Scientist: The target is N-(5'-phosphoribosyl)anthranilate isomerase from Rhodobacterales.

Target sequence: MSASFALPTGRDWLDQVFACRAATTGGVIRRQVVDVVREVGEATFVAEVRRRGFRLIRTQGHFIVVCGDGAIEIVI

Starting antibody Fv, numbered sequentially along each chain: VH: QVQLVQSGAEVKKPGSSVKVSCKASGGTFSTYFIHWVRQAPGQGLEWIGRIFPLYDVTNYNQKFKGRATITADKSTSTAYMELSSLRSEDTAVYYCARIEDSYTPTLSYWGQGTLVTVSS VL: QIQLTQSPSSLSASVGDRVTITCSASSSVGHLYWYQQKPGKAPKAWIYYTDNLESGVPSRFSGSGSGTDYTLTISSLQPEDFATYYCQQNDPRLWTFGGGTKVEIK

Folding the sequences together gives this model.
């Protein structure tokens, strides 16, 4: 298949990030910041998370997408 | 407050290279893309490319790939854009720019622009 | 790479006119962004996420659209609105600008 010998485009990569059970079930998605920067850049990623109505946390070189609009509490 | 200060105007001959600098102050440098945009006299805006200084990640407009080289020096908070094999149509004002702190994908901080004139 | 086509390239209008500028993308984009530029100055960010006004932008400006077709509208043109307007997109890694629309006084 033609797609098997090409790396995903930035849009394809971004779509694949959210083509998961977590995105439809209110779960959590984790990605490394360096990968986000390489594939689409932080601004494009933030815009996509916002468009989906999800929440976004950055910690220790990772993005954590909370696939819902609920409040986030920092327990410790 | 973020400020971007660029190097001064340059006059170049065809076939030579130019390197424009963009010094950032008043914010975090290494974790924001610095973009380069040019505008020929009487013409529209043209995106050249960008660099993410922390990871040295670059992206280029295909039109400039092979001629443009974008680099950054984190120790001086300075980004650079070098354009080689200059021709008269490269005469333009060259801007560096950055998104706002909220990561909204709009270029909100702009350098003052650097006029590069290519003439024989 | 996504191309943006602005229409018209220029227009003449009178103070008080309703002005509409269009921006068409070669393929679907998530959001569109607008800049205002006056001669001799760097562009200013004007509208973000398709329809949100930047701080200080008058309420007579509005943005709309989805997919490939987007508009910027000025409901009642004022003297300070004479400028060139650019659309911009950033999907996915590559940023592109439209060719610009110059708004001139009649």
């Amino acid at each position: 298949m033609s797609a098997s010998f090409a790396l995903p485009t930035g849009r394809d990569w971004l779509d694949q990030v959210f083509a998961c059970r977590a995105a439809t079930t209110g779960g959590v998605i984790r990605r490394q910041v360096v990968d986000v920067v390489r594939e689409v850049g932080e601004a494009t990623f933030v815009a996509e998370v916002r468009r989906r109505g999800f929440r976004l946390i950055r910690t220790q070189g990772h993005f954590i997408v909370v696939c819902g609009d609920g409040a986030i509490e920092i327990v410790i | 407050q973020v400020q971007l200060v660029q190097s001064g105007a340059e006059v170049k001959k065809p076939g030579s290279s130019v390197k424009v600098s963009c010094k950032a102050s008043g914010g975090t440098f290494s974790t924001y893309f610095i973009h380069w945009v040019r505008q020929a006299p009487g013409q529209g805006l043209e995106w050249i490319g960008r660099i993410f200084p922390l990871y040295d990640v670059t992206n280029y407009n295909q039109k400039f790939k092979g001629r443009a080289t974008i680099t950054a020096d984190k120790s001086t908070s300075t980004a650079y854009m070098e354009l080689s094999s200059l021709r008269s149509e490269d005469t333009a004002v060259y801007y560096c720019a950055r998104i706002e702190d909220s990561y909204t994908p709009t270029l909100s901080y702009w350098g003052q622009g650097t006029l590069v004139t290519v003439s024989s | 790479q996504i191309q943006l086509t602005q229409s018209p390239s220029s227009l003449s209008a009178s103070v008080g006119d309703r002005v509409t500028i269009t921006c068409s993308a070669s393929s679907s984009v998530g959001h569109l962004y607008w800049y205002q530029q006056k001669p001799g100055k760097a562009p200013k960010a004007w509208i973000y996420y398709t329809d949100n006004l930047e701080s200080g932008v008058p309420s007579r400006f509005s943005g709309s659209g989805s997919g490939t077709d987007y508009t910027l509208t000025i409901s009642s043109l004022q003297p300070e609105d004479f400028a060139t307007y650019y659309c911009q997109q950033n999907d996915p890694r590559l940023w592109t600008f439209g060719g610009g629309t110059k708004v001139e006084i009649k």

Colleague: Every structure and effect here is a computed prediction rather than a measurement.

Scientist: The first step puts asparagine in place of heavy Phe52 and histidine in place of heavy Tyr55, both in CDR-H2. What happens?

Colleague: Computed binding goes down sharply. Originally, heavy Phe52 rests against target Val37 and Glu42, while heavy Tyr55 covers target Val33, Val34 and Val37. The variant has no reliable pose, but two smaller, more polar residues may cover this valine patch poorly.

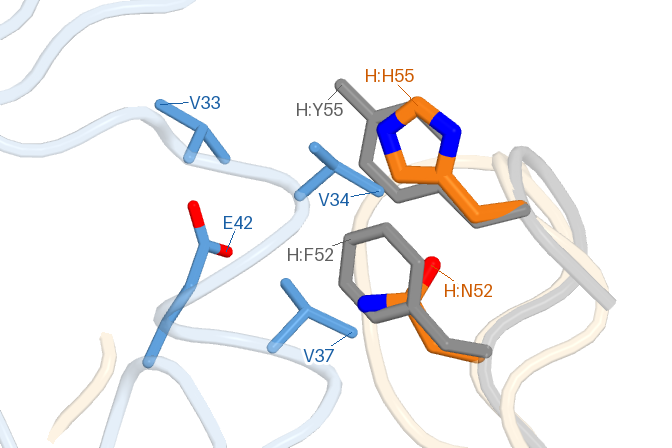
Heavy Asn52 and His55 overlaid on the earlier pose near target Val33, Val34, Val37 and Glu42, with old side chains gray, new ones orange and target residues blue. The close-ups each come from a single predicted structure, whose polar contacts are dashed; the description keeps to bonds found in a majority of the models.

Scientist: What about tyrosine in place of heavy Thr31 in CDR-H1, with serine in place of light Asn90 in CDR-L3?

Colleague: A large predicted loss. Heavy Thr31 only grazes target Glu42, and light Asn90 hydrogen-bonds to target Thr44 through both backbone and side chain. The new contacts are uncertain, and neither change can be singled out.

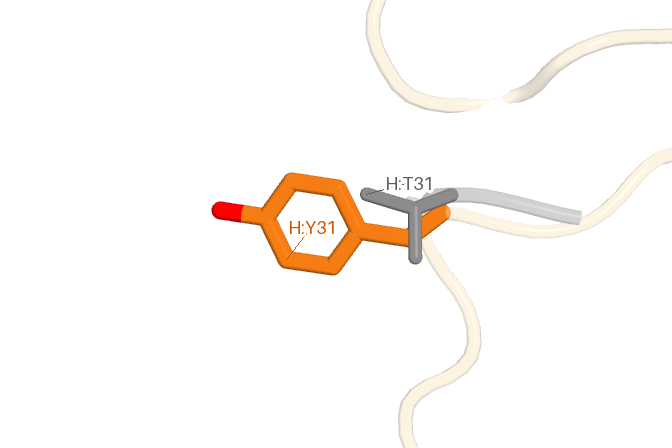
Tyrosine in place of heavy Thr31, overlaid on the earlier pose.

Scientist: And tryptophan in place of light Arg93, in CDR-L3?

Colleague: Computed binding falls steeply. The arginine forms a salt bridge with target Glu39 and hydrogen-bonds to its backbone. No dependable pose emerges with tryptophan, plausibly because a neutral ring cannot replace that charge pairing.

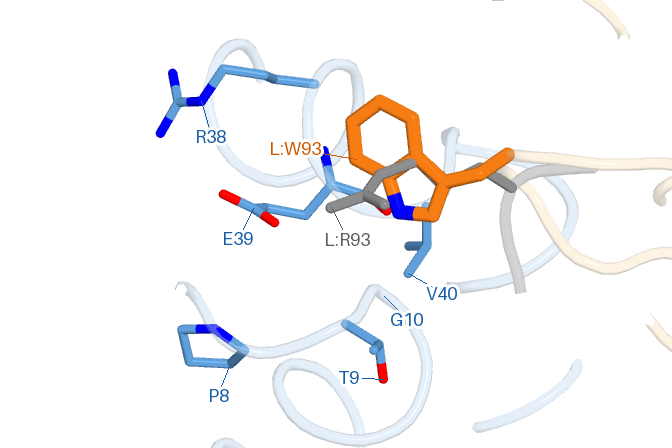
Tryptophan in place of light Arg93, overlaid on the earlier pose near target Glu39 and Val40.

Scientist: Next is lysine in place of heavy Phe52, with phenylalanine in place of heavy Tyr103 in CDR-H3.

Colleague: The predicted loss is large. The pair puts a charge beside target Val37 and removes the hydroxyl from a tyrosine that hydrogen-bonds to target Glu42 and Arg58. Either could matter, and the new pose is too uncertain to tell.

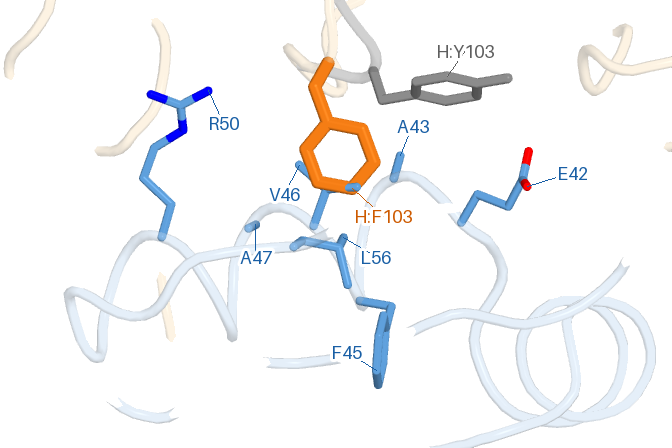
Phenylalanine in place of heavy Tyr103, overlaid on the earlier pose near target Glu42, Val46 and Arg50.

Scientist: How about histidine in place of heavy Phe52, with glycine in place of light Pro92 in CDR-L3?

Colleague: A large predicted gain, making this the running best. Heavy His52 still meets target Val37. Light Gly92 keeps the backbone hydrogen bond to target Thr44 but loses proline's contact with target Gly10 and Arg11. Elsewhere, light His31 and Arg93 gain hydrogen bonds to the backbones of target Ala47 and Pro8, respectively, while heavy Tyr103 loses some contacts. Glycine's flexibility may let the loop settle, though neither change is tested alone.

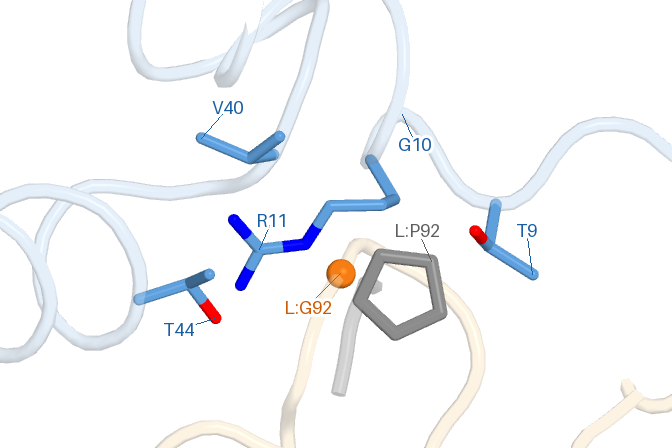
Glycine in place of light Pro92, near target Gly10, Arg11 and Thr44.

Scientist: From there, what does lysine in place of heavy Phe33 in CDR-H1 do, alongside leucine in place of heavy His52?

Colleague: It sends computed binding far down. Both original rings lie against target Val37, and heavy Phe33 also covers target Gly41. Burying a charge there could be costly, but the pose is unreliable and leucine may contribute.

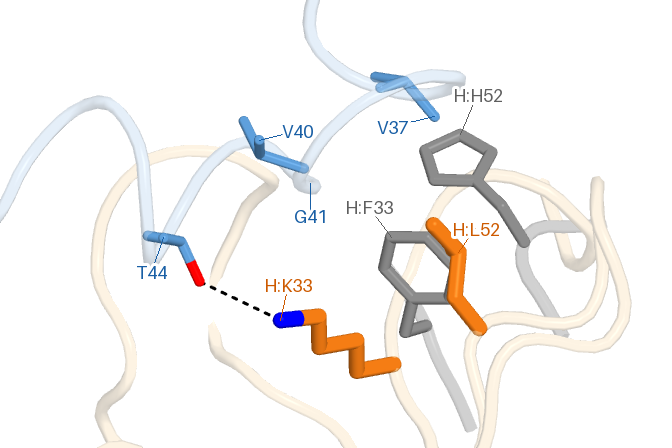
Lysine and leucine in place of heavy Phe33 and His52, near target Val37 and Gly41.

Scientist: And tyrosine in place of heavy Ser102, in CDR-H3?

Colleague: Computed binding goes up, and the change is kept. Serine touches target Glu42 and Val46, whereas tyrosine lies against target Glu42 and Ala43 and hydrogen-bonds to the glutamate. Heavy His52 now bonds to it too, so better pairing of that carboxylate may explain the gain.

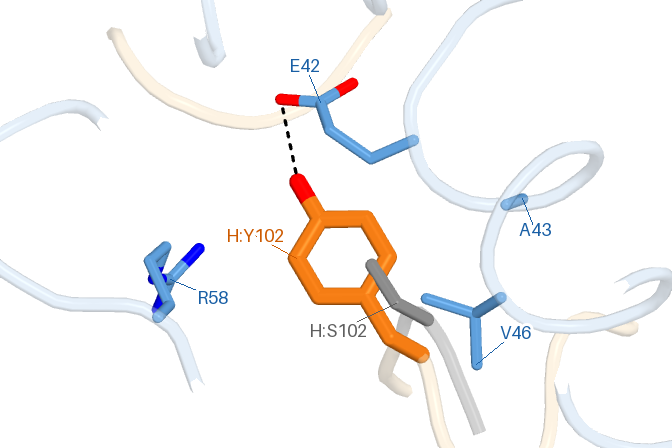
Tyrosine in place of heavy Ser102, near target Glu42, Ala43, Val46 and Arg58.

Scientist: What follows from aspartate in place of light Arg93?

Colleague: A large predicted loss. In the running best, arginine bonds to the backbone of target Pro8, Thr9 and Glu39 and pairs with that glutamate's charge. Aspartate only brushes target Gly10, Glu39 and Val40, and the pose shifts. As with tryptophan, the missing positive charge probably matters, perhaps compounded here by repulsion.

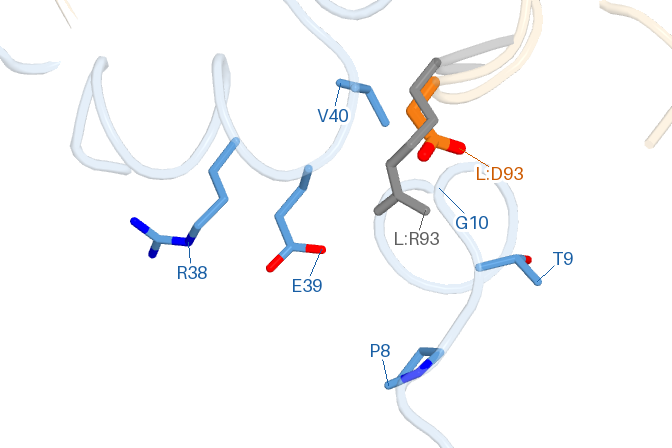
Aspartate in place of light Arg93, near target Pro8, Gly10, Glu39 and Val40.

Scientist: Suppose serine goes in place of both light Asn90 and light Gly92.

Colleague: Computed binding is about level, so the running best stands. Light Ser90 preserves the backbone hydrogen bond to target Thr44, while light Ser92 trades glycine's bond to that threonine for one to the backbone of target Arg11. The exchange may simply balance out.

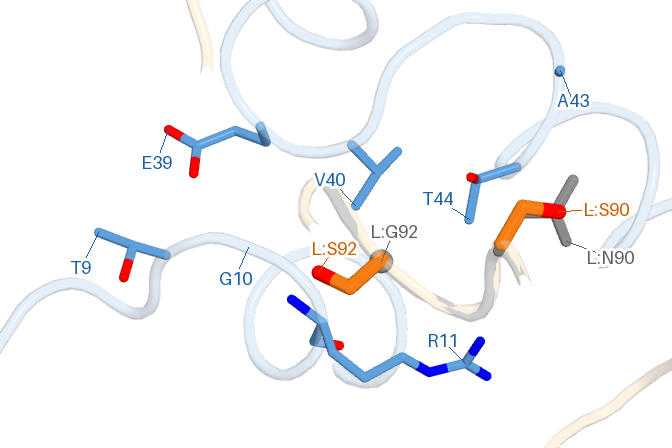
Serines in place of light Asn90 and Gly92, near target Arg11 and Thr44.

Scientist: What of asparagine in place of heavy Ile99 in CDR-H3, with tyrosine in place of light His31 in CDR-L1?

Colleague: That brings a predicted gain, and both carry forward. Either residue at heavy 99 scarcely reaches target Ala43. Light Tyr31, like histidine, lies against target Ala47 and Arg51, but exchanges a hydrogen bond to the Ala47 backbone for bonds to target Arg50 and the Arg51 backbone. Heavy Tyr102 also loses its bond to target Glu42 and settles against target Arg58. The longer reach of light Tyr31 may help, though this step cannot separate the changes.

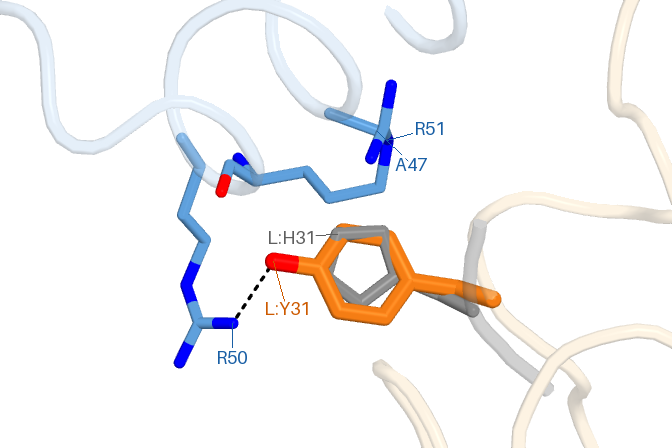
Tyrosine in place of light His31, near target Ala47, Arg50 and Arg51.

Scientist: Then methionine in place of light Tyr31?

Colleague: Computed binding drops a long way. Methionine still touches target Arg51, but the hydrogen bonds and the contact with target Ala47 disappear. That suggests this site favors a ring with a polar tip.

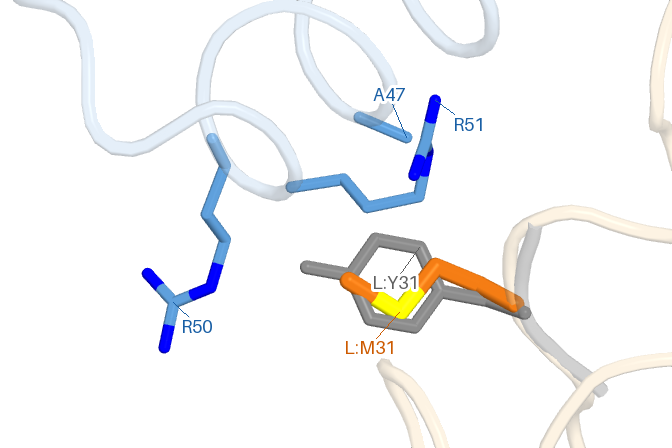
Methionine in place of light Tyr31, near target Ala47, Arg50 and Arg51.

Scientist: And asparagine in place of light Tyr33, in the same loop?

Colleague: The result is a large predicted loss. Tyrosine only skims target Ala47, and asparagine makes no lasting contact, so direct contacts explain little. However, light Tyr31 loses its hold on target Arg50 and Arg51, suggesting that light Tyr33 supports its neighbor.

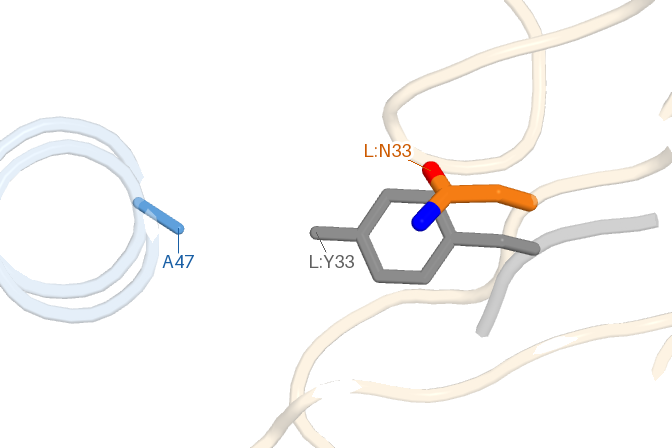
Asparagine in place of light Tyr33, near target Ala47.

Scientist: How does arginine in place of heavy Phe33 fare?

Colleague: Computed binding plunges. Phenylalanine's fit against target Val37 and Gly41 gives way to a complex that cannot be placed reliably. This single change suggests that the nonpolar surface suits a flat ring better than a charged side chain.

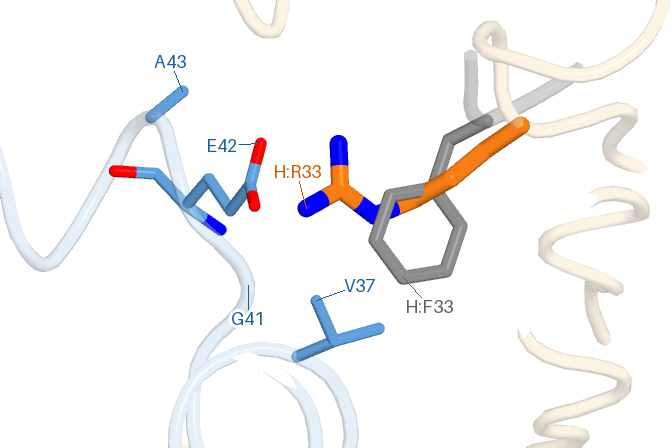
Arginine in place of heavy Phe33, near target Val37, Gly41 and Glu42.

Scientist: What about aspartate in place of heavy Phe33, with lysine in place of light Tyr49 in CDR-L2?

Colleague: Together they give a large predicted loss. Charges replace both the ring over target Val37 and Gly41 and the ring against target Ala47 and Arg50, leaving no trustworthy pose. This fits the other charged variants at heavy 33, although lysine near target Arg50 could also hurt.

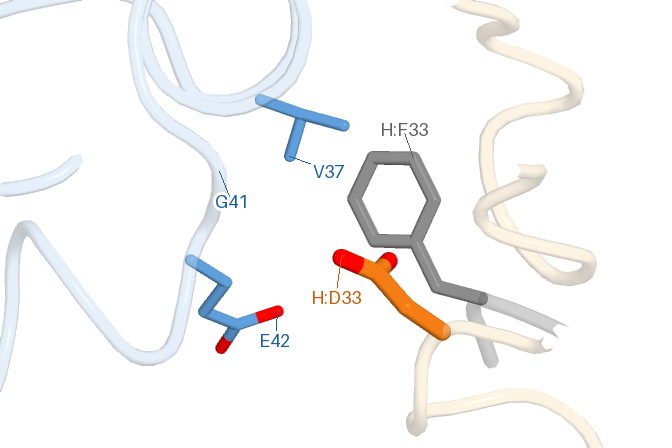
Aspartate in place of heavy Phe33, near target Val37, Gly41 and Glu42.

Scientist: And aspartate in place of heavy Tyr103, with tyrosine in place of light Arg93?

Colleague: Computed binding goes far down. Heavy Asp103 keeps contact with target Val46 and adds a salt bridge to target Arg50, which loses its bond to light Tyr31. Light Tyr93 rests on target Thr9 and Val40 without arginine's salt bridge or hydrogen bonds, and heavy Gln62 leaves target Leu7. These losses seem to outweigh the new bridge.

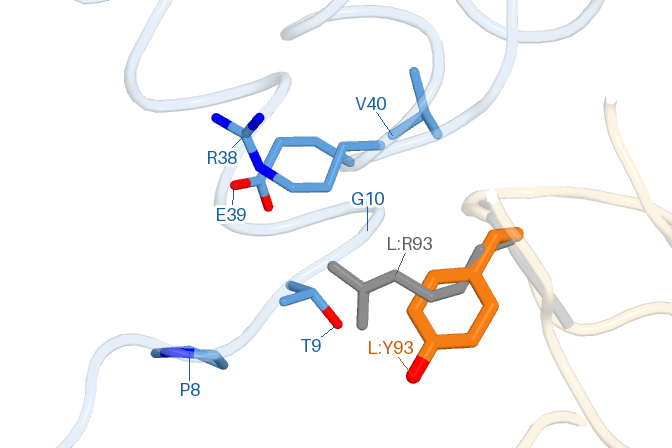
Tyrosine in place of light Arg93, near target Thr9, Glu39 and Val40.

Scientist: Which design comes out best overall?

Colleague: The one carrying heavy His52, Asn99 and Tyr102 with light Tyr31 and Gly92. It shows a large predicted gain over the start, with a confidently modelled interface.

Its sequence: VH: QVQLVQSGAEVKKPGSSVKVSCKASGGTFSTYFIHWVRQAPGQGLEWIGRIHPLYDVTNYNQKFKGRATITADKSTSTAYMELSSLRSEDTAVYYCARNEDYYTPTLSYWGQGTLVTVSS VL: QIQLTQSPSSLSASVGDRVTITCSASSSVGYLYWYQQKPGKAPKAWIYYTDNLESGVPSRFSGSGSGTDYTLTISSLQPEDFATYYCQQNDGRLWTFGGGTKVEIK

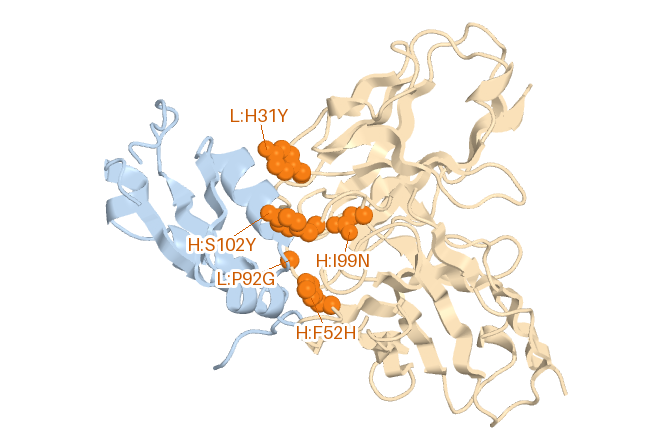
The final complex, with the target pale blue, the binder pale orange and side chains that differ from the start as orange spheres.

Scientist: So what does this target want from a binder?

Colleague: The predictions most clearly favor a nonpolar ring at heavy 33 over target Val37 and Gly41, arginine at light 93 for target Glu39 and nearby backbone, and tyrosine at light 31 for target Arg50 and Arg51, apparently supported by light Tyr33. They also favor tyrosine at heavy 102, beside target Glu42 and Arg58.

Paired changes give less certain support to histidine at heavy 52, a small residue at light 92 near target Thr44, and tyrosines at heavy 55, heavy 103 and light 49 against the target's helices. The predictions disfavor charge at heavy 33, replacing light Arg93 with an acid or an aromatic, and removing the rings at light 31 or 33.